A tyrosine, with its flat aromatic ring and hydrogen-bonding hydroxyl, stands out in a site built from loops on the target, a DUF2778 domain-containing protein from Betaproteobacteria. Facing it is a minibinder of 93 residues. Every structure and every effect on binding described here is predicted by computation, not measured.

Target sequence: MPDWGYEQSTGNLYRDGVVVAPVAQGYSGYGSGKNNPDMQAASDLGPIPVGEYSIGPMVELHGGQVKNAVTLTPSPANQMFGRTGFFCHGDSNDHPGEASQGCIIIKELAIRQQMAASAPAILRVVRGP

Starting binder sequence: QRVLDENPLPENLVHKDTVPVKIEVAPDGTVTVERDPKKKVSEKDLKDMIDVLRMRVRRYQKEGKGDVVARAEVLFNKDGHLVPSRTEFTLLN

That tyrosine is the target's Tyr30. The binder's first helix runs across it, reaching target Ser32 on one side and target His62 on the other, while a binder loop and the fifth strand lie against target Met39 and Ala41. Each step makes one or more swaps in the reference, the best design so far, and is compared with it. The starting binder is the first reference.

## Step 1: Asp48 and Asp51

Together, p.Asp48His and p.Asp51Phe rank worse than the reference. Both binder aspartates sit on the first helix. Asp48 rests against target Tyr30 and Gly31 and hydrogen-bonds to the backbone and side chain of target Ser32, while Asp51 touches Tyr30 and hydrogen-bonds to it.

The variant settles into a different pose, in which His48 keeps only the Tyr30 contact and Phe51 finds no lasting partner. Compact hydrogen-bond acceptors seem to suit this loop better than rings do, and the aspartates stay.

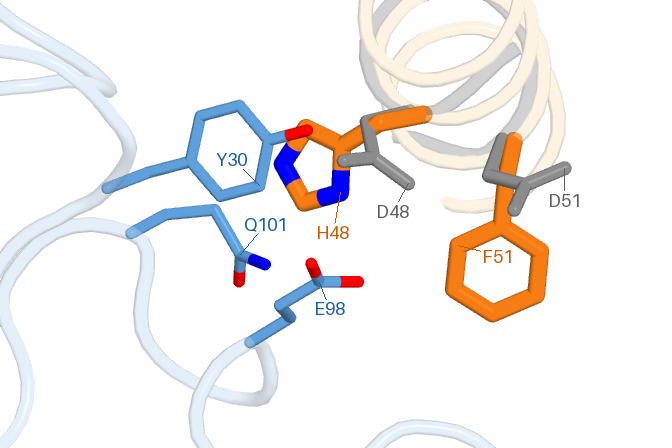
The swaps p.Asp48His and p.Asp51Phe near target Tyr30, Glu98 and Gln101, with the old binder laid onto the new pose, old side chains in gray, new ones in orange and target residues in blue. These views use one predicted model apiece and draw its polar contacts as dashes; the description keeps to bonds found in a majority of the models.

## Step 2: Asp51

On its own, p.Asp51Leu ranks worse. Leucine is close to aspartate in size and branching, but its side chain cannot hydrogen-bond to target Tyr30, and the variant has no reliable predicted placement on the target. This suggests that the polar bond matters at this position and that nonpolar contact is no substitute. The swap is dropped.

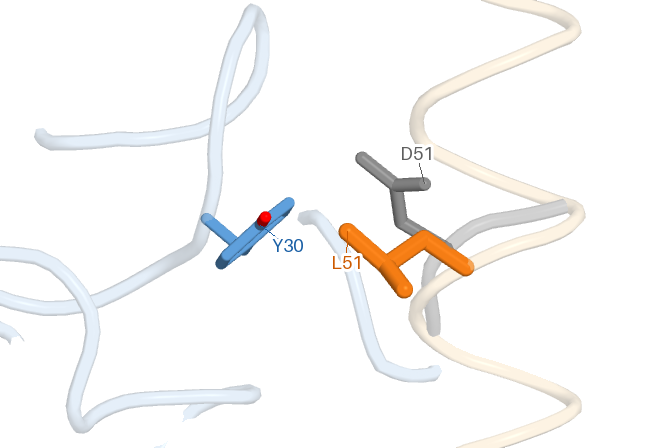
The swap p.Asp51Leu beside target Tyr30.

## Step 3: Asp48 and Val52

Pairing p.Asp48Gly with p.Val52Phe gives a design that ranks far worse. In the reference, binder Val52 nestles among target Tyr30, Asp44 and Leu45, one helical turn from Asp48.

The variant's pose is too uncertain to read. Phenylalanine may overfill the valine's space, while glycine removes the side chain that bonds to target Ser32 and tends to loosen helices. Either could be responsible, and neither is kept.

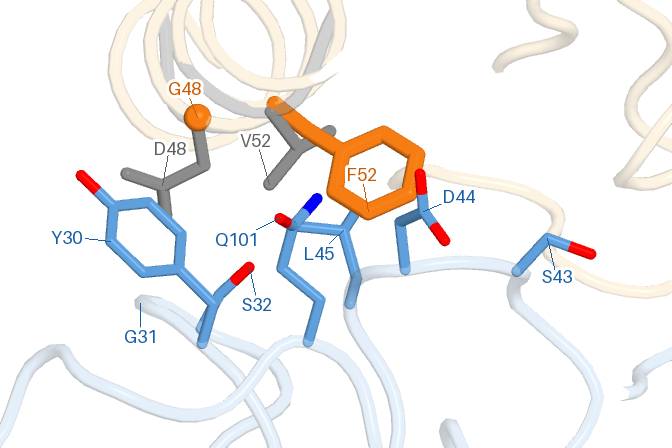
The swaps p.Asp48Gly and p.Val52Phe, laid onto the earlier pose, with target Tyr30, Ser32, Asp44 and Leu45.

## Step 4: Leu13

With p.Leu13Phe, the ranking is essentially unchanged. Leu13 sits in a binder loop and only grazes target Ala41, and the larger phenylalanine makes no sustained contact at all. The position appears too peripheral for this swap to matter, so the reference keeps its leucine.

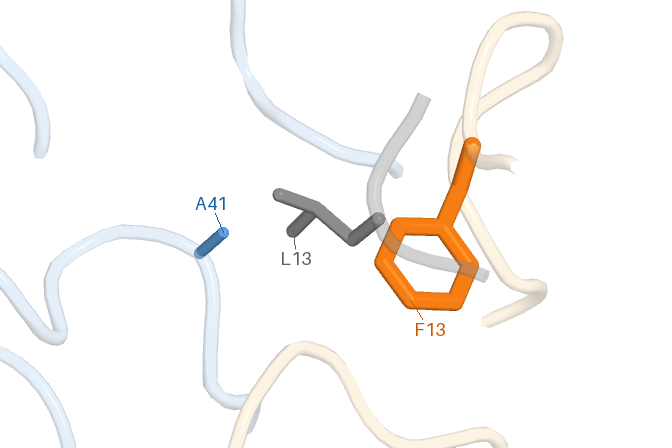
The swap p.Leu13Phe near target Ala41.

## Step 5: Arg59 and Glu63

The design carrying p.Arg59Gln and p.Glu63Lys ranks far worse. Both positions lie further along the binder helix, where Arg59 leans on target His62 and hydrogen-bonds to target Gln101, and Glu63 both touches and hydrogen-bonds to His62.

No dependable pose emerges for the variant. Glutamine shortens the reach of position 59 and removes its charge, while lysine reverses the charge at 63, so the pair plausibly disrupts the arrangement around the histidine. Both swaps are discarded.

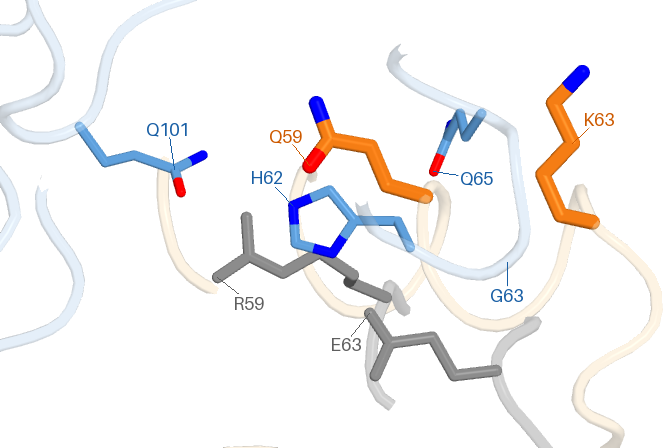
The swaps p.Arg59Gln and p.Glu63Lys with target His62, Gln65 and Gln101.

## Step 6: Arg59

The single swap p.Arg59His ranks far worse. Arginine's contacts with target His62 and Gln101 give way to a complex that cannot be modelled with confidence. Histidine can form hydrogen bonds, but it is shorter and mostly neutral, and it probably cannot span the same partners. Because nothing else changes, this step points directly to Arg59, which is retained.

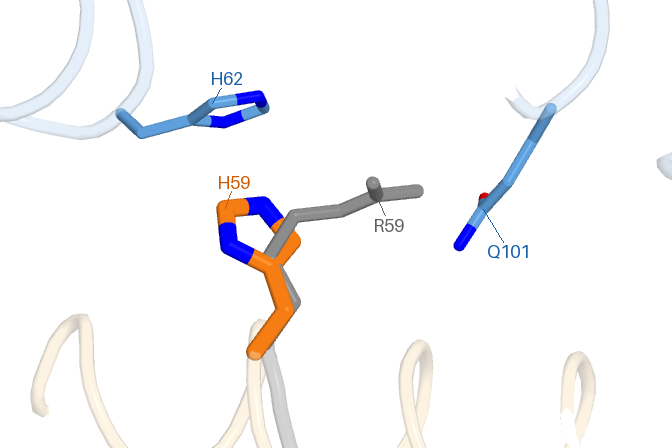
The swap p.Arg59His with target His62 and Gln101.

## Step 7: Asp48 and Arg59

A far worse ranking follows from p.Asp48Asn with p.Arg59Lys. The reference contacts around target Ser32 and His62 can no longer be traced, because the binder's placement becomes uncertain.

Both swaps look conservative. However, asparagine trades a charged acceptor oxygen for a donor group, and lysine keeps the positive charge but lacks arginine's flat guanidinium group. Such details may matter at either position or at both, and the reference stands.

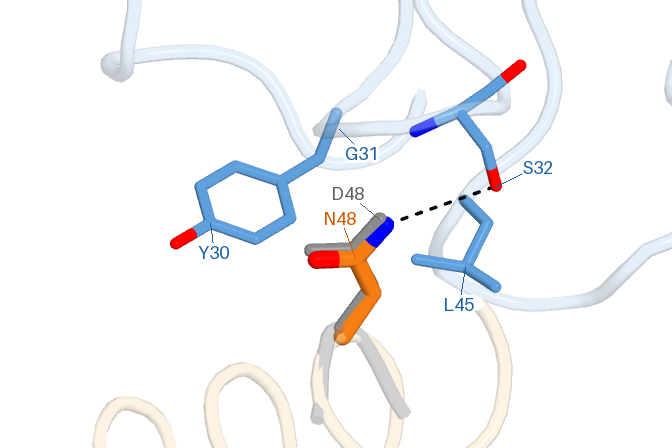
The swap p.Asp48Asn with target Tyr30, Gly31, Ser32 and Leu45.

## Step 8: Lys44 and Val52

Combining p.Lys44Thr and p.Val52Lys ranks far worse. Binder Lys44, early in the helix, only brushes target Gly31 and Ser32, whereas Val52 sits snugly against the target. The variant yields no trustworthy pose.

The likelier cause is a long, charged lysine forced in beside target Tyr30 and Leu45, even with the acidic target Asp44 nearby. The step does not separate the swaps, and both are left behind.

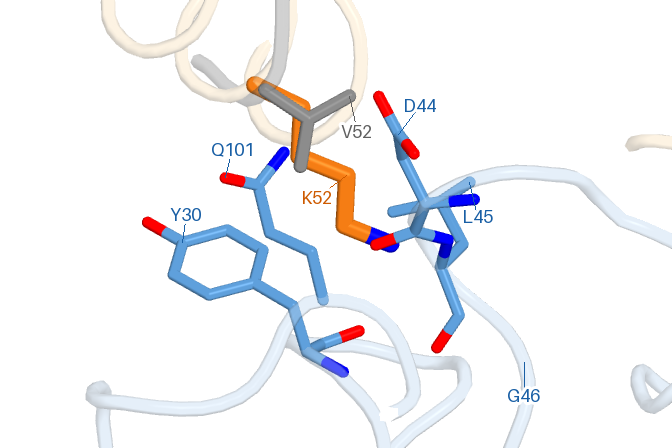
The swap p.Val52Lys, laid onto the earlier pose, among target Tyr30, Asp44, Leu45 and Gln101.

## Step 9: Arg56 and Arg59

When p.Arg56Asn joins p.Arg59Glu, the design ranks far worse. In the reference, Arg56 on the binder helix forms a salt bridge with target Asp44, and Arg59 reaches target His62 and Gln101.

The variant cannot be placed reliably. It loses both positive charges and adds a negative one, which would be expected to suit the surroundings of Asp44 poorly. The arginines remain.

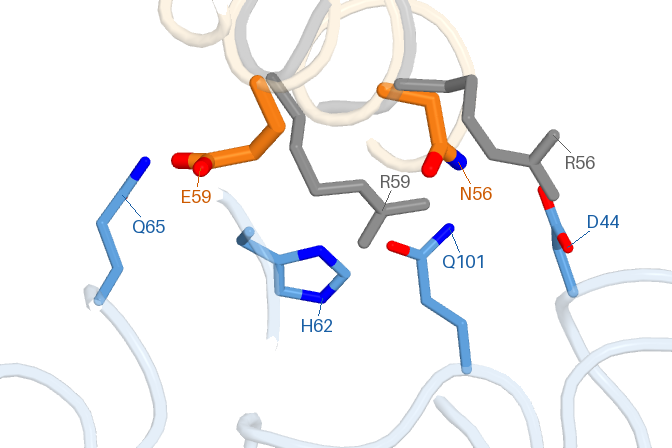
The swaps p.Arg56Asn and p.Arg59Glu, laid onto the earlier pose, with target Asp44, His62 and Gln101.

## Step 10: Val52

The swap p.Val52Ile ranks worse. Isoleucine is nonpolar and branched like valine and is only one carbon larger, yet the defined fit against target Tyr30, Asp44 and Leu45 gives way to an uncertain pose. A reasonable inference is that this space has little room to spare. Valine stays.

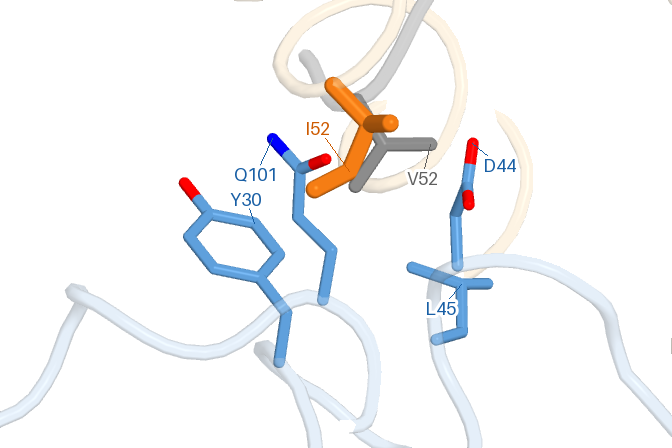
The swap p.Val52Ile among target Tyr30, Asp44, Leu45 and Gln101.

## Step 11: Val52 and Leu82

Made together, p.Val52Leu and p.Leu82Phe rank far worse. Leu82 lies in a binder loop and rests on target Met39, apart from the valine's patch at target Tyr30.

Both swaps add nonpolar bulk, and no convincing pose results. Crowding at position 52 would agree with the isoleucine result, though phenylalanine at 82 may carry its own cost. Neither goes forward.

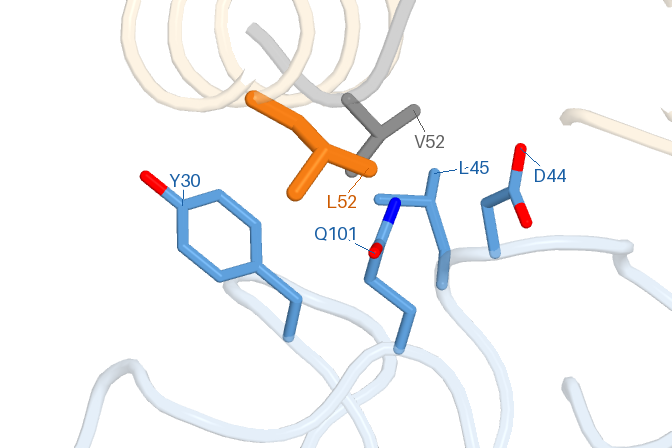
The swap p.Val52Leu with target Tyr30, Asp44, Leu45 and Gln101.

## Step 12: Asp48 and Pro84

The pair p.Asp48His and p.Pro84Lys ranks far worse than the reference. Pro84, on the binder's fifth strand, sits against target Ala41, but the variant's placement is too doubtful to show what lysine does there.

Histidine at 48 lacks the bonds to target Ser32 in step 1, and the same loss could be at work here. This result therefore says little about position 84 alone. The reference is unchanged.

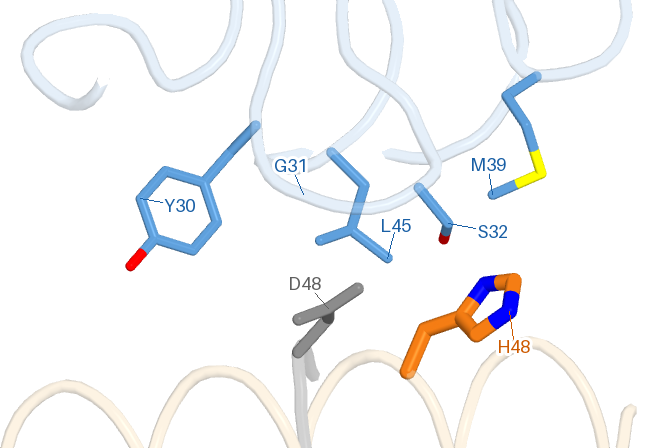
The swap p.Asp48His near target Tyr30, Gly31, Ser32 and Met39.

## Step 13: Met49 and Pro84

With p.Met49Arg and p.Pro84Ile, the design ranks about level with the reference. Met49 on the binder helix only skims target Leu45, whereas arginine presses against Leu45 and target Asp44 and forms a salt bridge with the latter. At 84, proline's firm contact with target Ala41 becomes a light touch on Ala41 and Ala42.

Elsewhere, binder Asn7, Leu82 and Ser85 gain contact with target Gly82, Ala42 and Ser43 respectively, while binder Val52 loses Leu45. Gains and losses may cancel, but the contacts do not settle why. A new salt bridge does not guarantee a better ranking, and these swaps are not adopted.

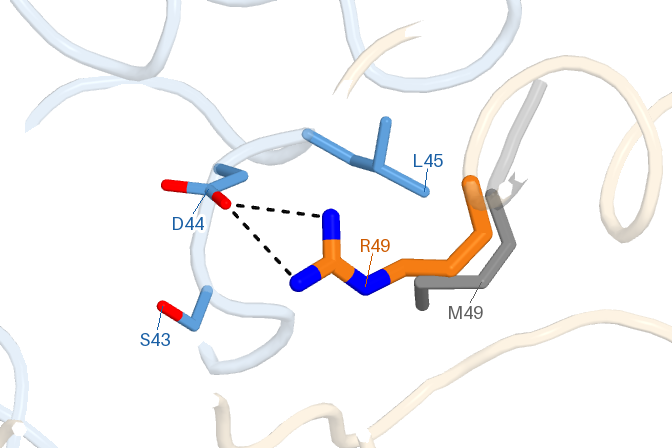
The swap p.Met49Arg with target Ser43, Asp44 and Leu45.

## Step 14: Arg56

By itself, p.Arg56Phe ranks far worse. An uncharged ring cannot replace arginine's salt bridge to target Asp44, and the binder no longer has a well-defined position. This isolates a residue that step 9 changes only in company, and it suggests that the charge pair helps hold the helix in place. Arg56 is kept.

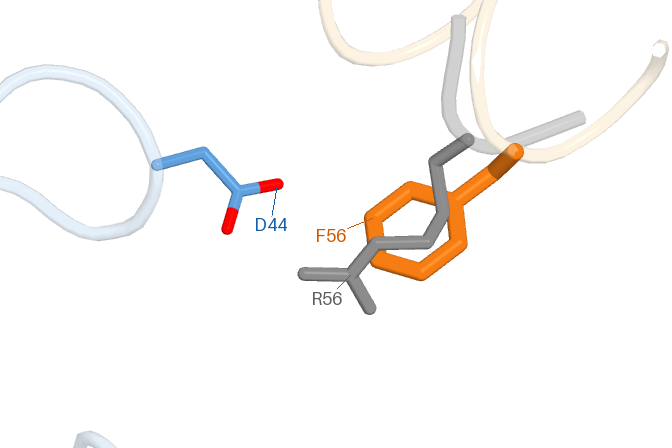
The swap p.Arg56Phe, laid onto the earlier pose, beside target Asp44.

## Step 15: Asp48

The design with p.Asp48Leu alone ranks far worse. Leucine could in principle still lie against target Tyr30 and Gly31, but its side chain offers target Ser32 no hydrogen bond, and the predicted pose is unreliable.

Every variant so far that replaces Asp48 ranks below the reference. That pattern fits a loop whose backbone and serine hydroxyl prefer a small carboxylate, and the aspartate stays.

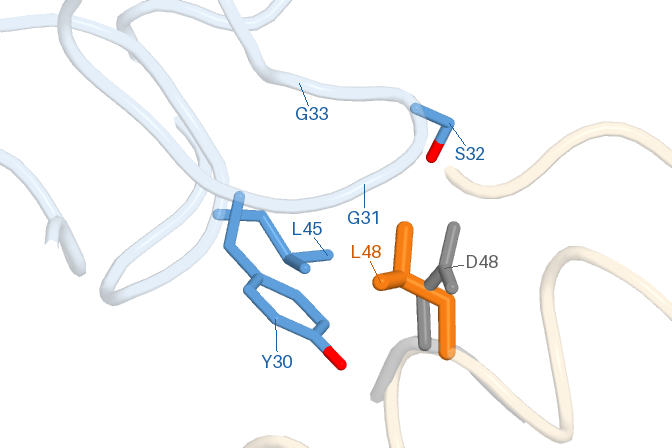
The swap p.Asp48Leu, laid onto the earlier pose, with target Tyr30, Gly31, Ser32 and Gly33.

## Step 16: Leu82 and Ser85

The combination of p.Leu82Ile and p.Ser85Ala ranks better. In the binder loop, leucine's contact with target Met39 becomes a lighter isoleucine touch spread over target Met39, Ala42 and Leu45. On the fifth strand, Ser85 has no regular partner, while alanine just reaches target Ser43.

The binder helix also gains: Arg56 now meets target Gln101, and Arg59 hydrogen-bonds to target His62. The faint contacts of the new side chains hardly explain the result, so a small resettling of the whole binder may be involved. Neither swap can be credited alone, and both enter the new reference.

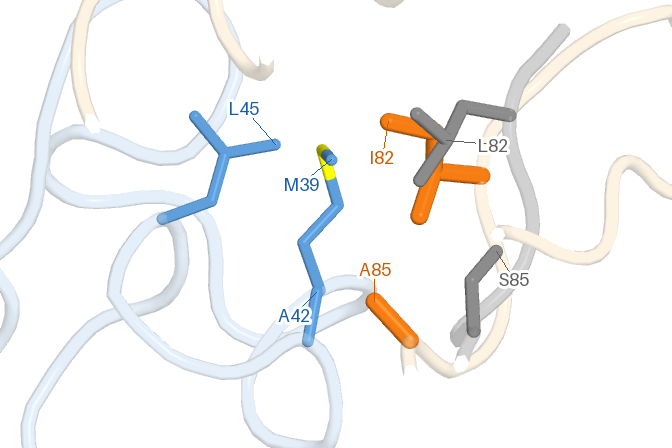
The swaps p.Leu82Ile and p.Ser85Ala with target Met39, Ala42 and Leu45.

## Step 17: Pro84

Added to that reference, p.Pro84Arg ranks far better. Proline in this background only grazes target Ala41 and Ala42, whereas arginine lies firmly against Ala41. Its binder neighbours gain too: Ile82 settles on target Leu45, and Ala85 rests on Ala42 and forms a backbone-to-backbone hydrogen bond with Ala41.

The arginine shows no salt bridge, so charge is not the evident explanation. Proline restricts the backbone and fits strands poorly, and replacing it may let this strand line up with the target loop. That cannot be assumed for every replacement, since lysine and isoleucine at 84 bring no gain in steps 12 and 13, where they accompany other swaps and lack Ile82 and Ala85. The arginine is carried forward.

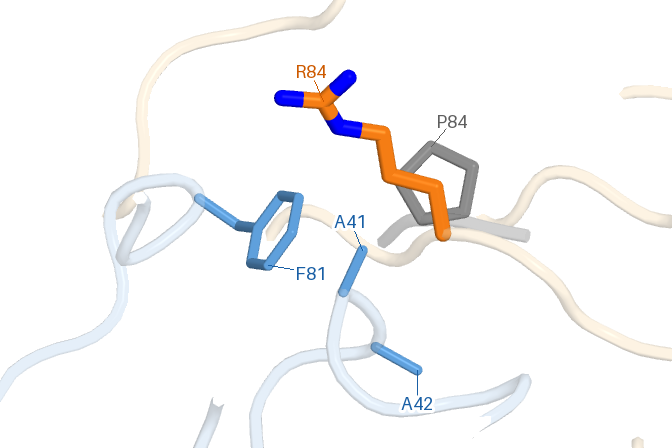
The swap p.Pro84Arg with target Ala41, Ala42 and Phe81.

## The resulting design

The best design overall carries p.Leu82Ile, p.Pro84Arg and p.Ser85Ala. It ranks far better than the start, and its interface is predicted with confidence.

Final binder sequence: QRVLDENPLPENLVHKDTVPVKIEVAPDGTVTVERDPKKKVSEKDLKDMIDVLRMRVRRYQKEGKGDVVARAEVLFNKDGHIVRARTEFTLLN

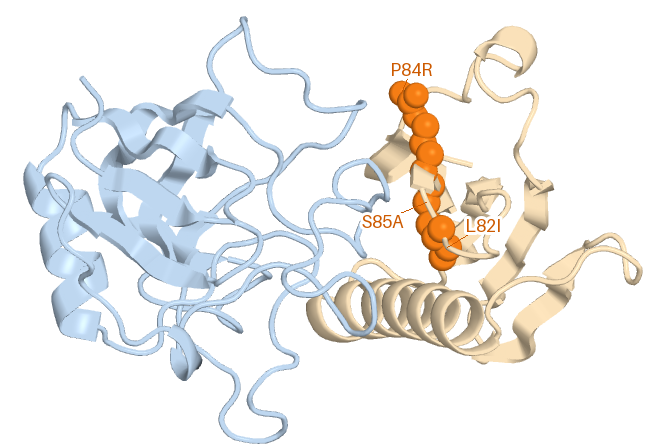
The whole final complex, with the target in pale blue, the binder in pale orange and the side chains changed by p.Leu82Ile, p.Pro84Arg and p.Ser85Ala as orange spheres.

## What this target wants

The predictions favor a binder helix with closely matched chemistry. Asp48 and Asp51 supply small carboxylates for target Ser32 and Tyr30, supported by binder Asp45 at the serine and binder Met55 against the ring. Binder position 52 calls for a compact nonpolar side chain, with valine ranking above even isoleucine. Further along, the long, positively charged Arg56 and Arg59 engage target Asp44 and His62 respectively, and binder Glu63 also rests on that histidine.

The predicted gains come from the binder's loop and fifth strand. The favored combination places Ile82 on target Leu45 and Arg84 on target Ala41, with the small Ala85 lying against target Ala42 and bonding through its backbone to the backbones of target Ala41 and Ser43.

The predictions argue against extra bulk or charge at binder position 52, against removing the carboxylates at 48 and 51, and against replacing the arginines at 56 and 59. They favor preserving that helical face while bringing the strand into close backbone contact with the target loop.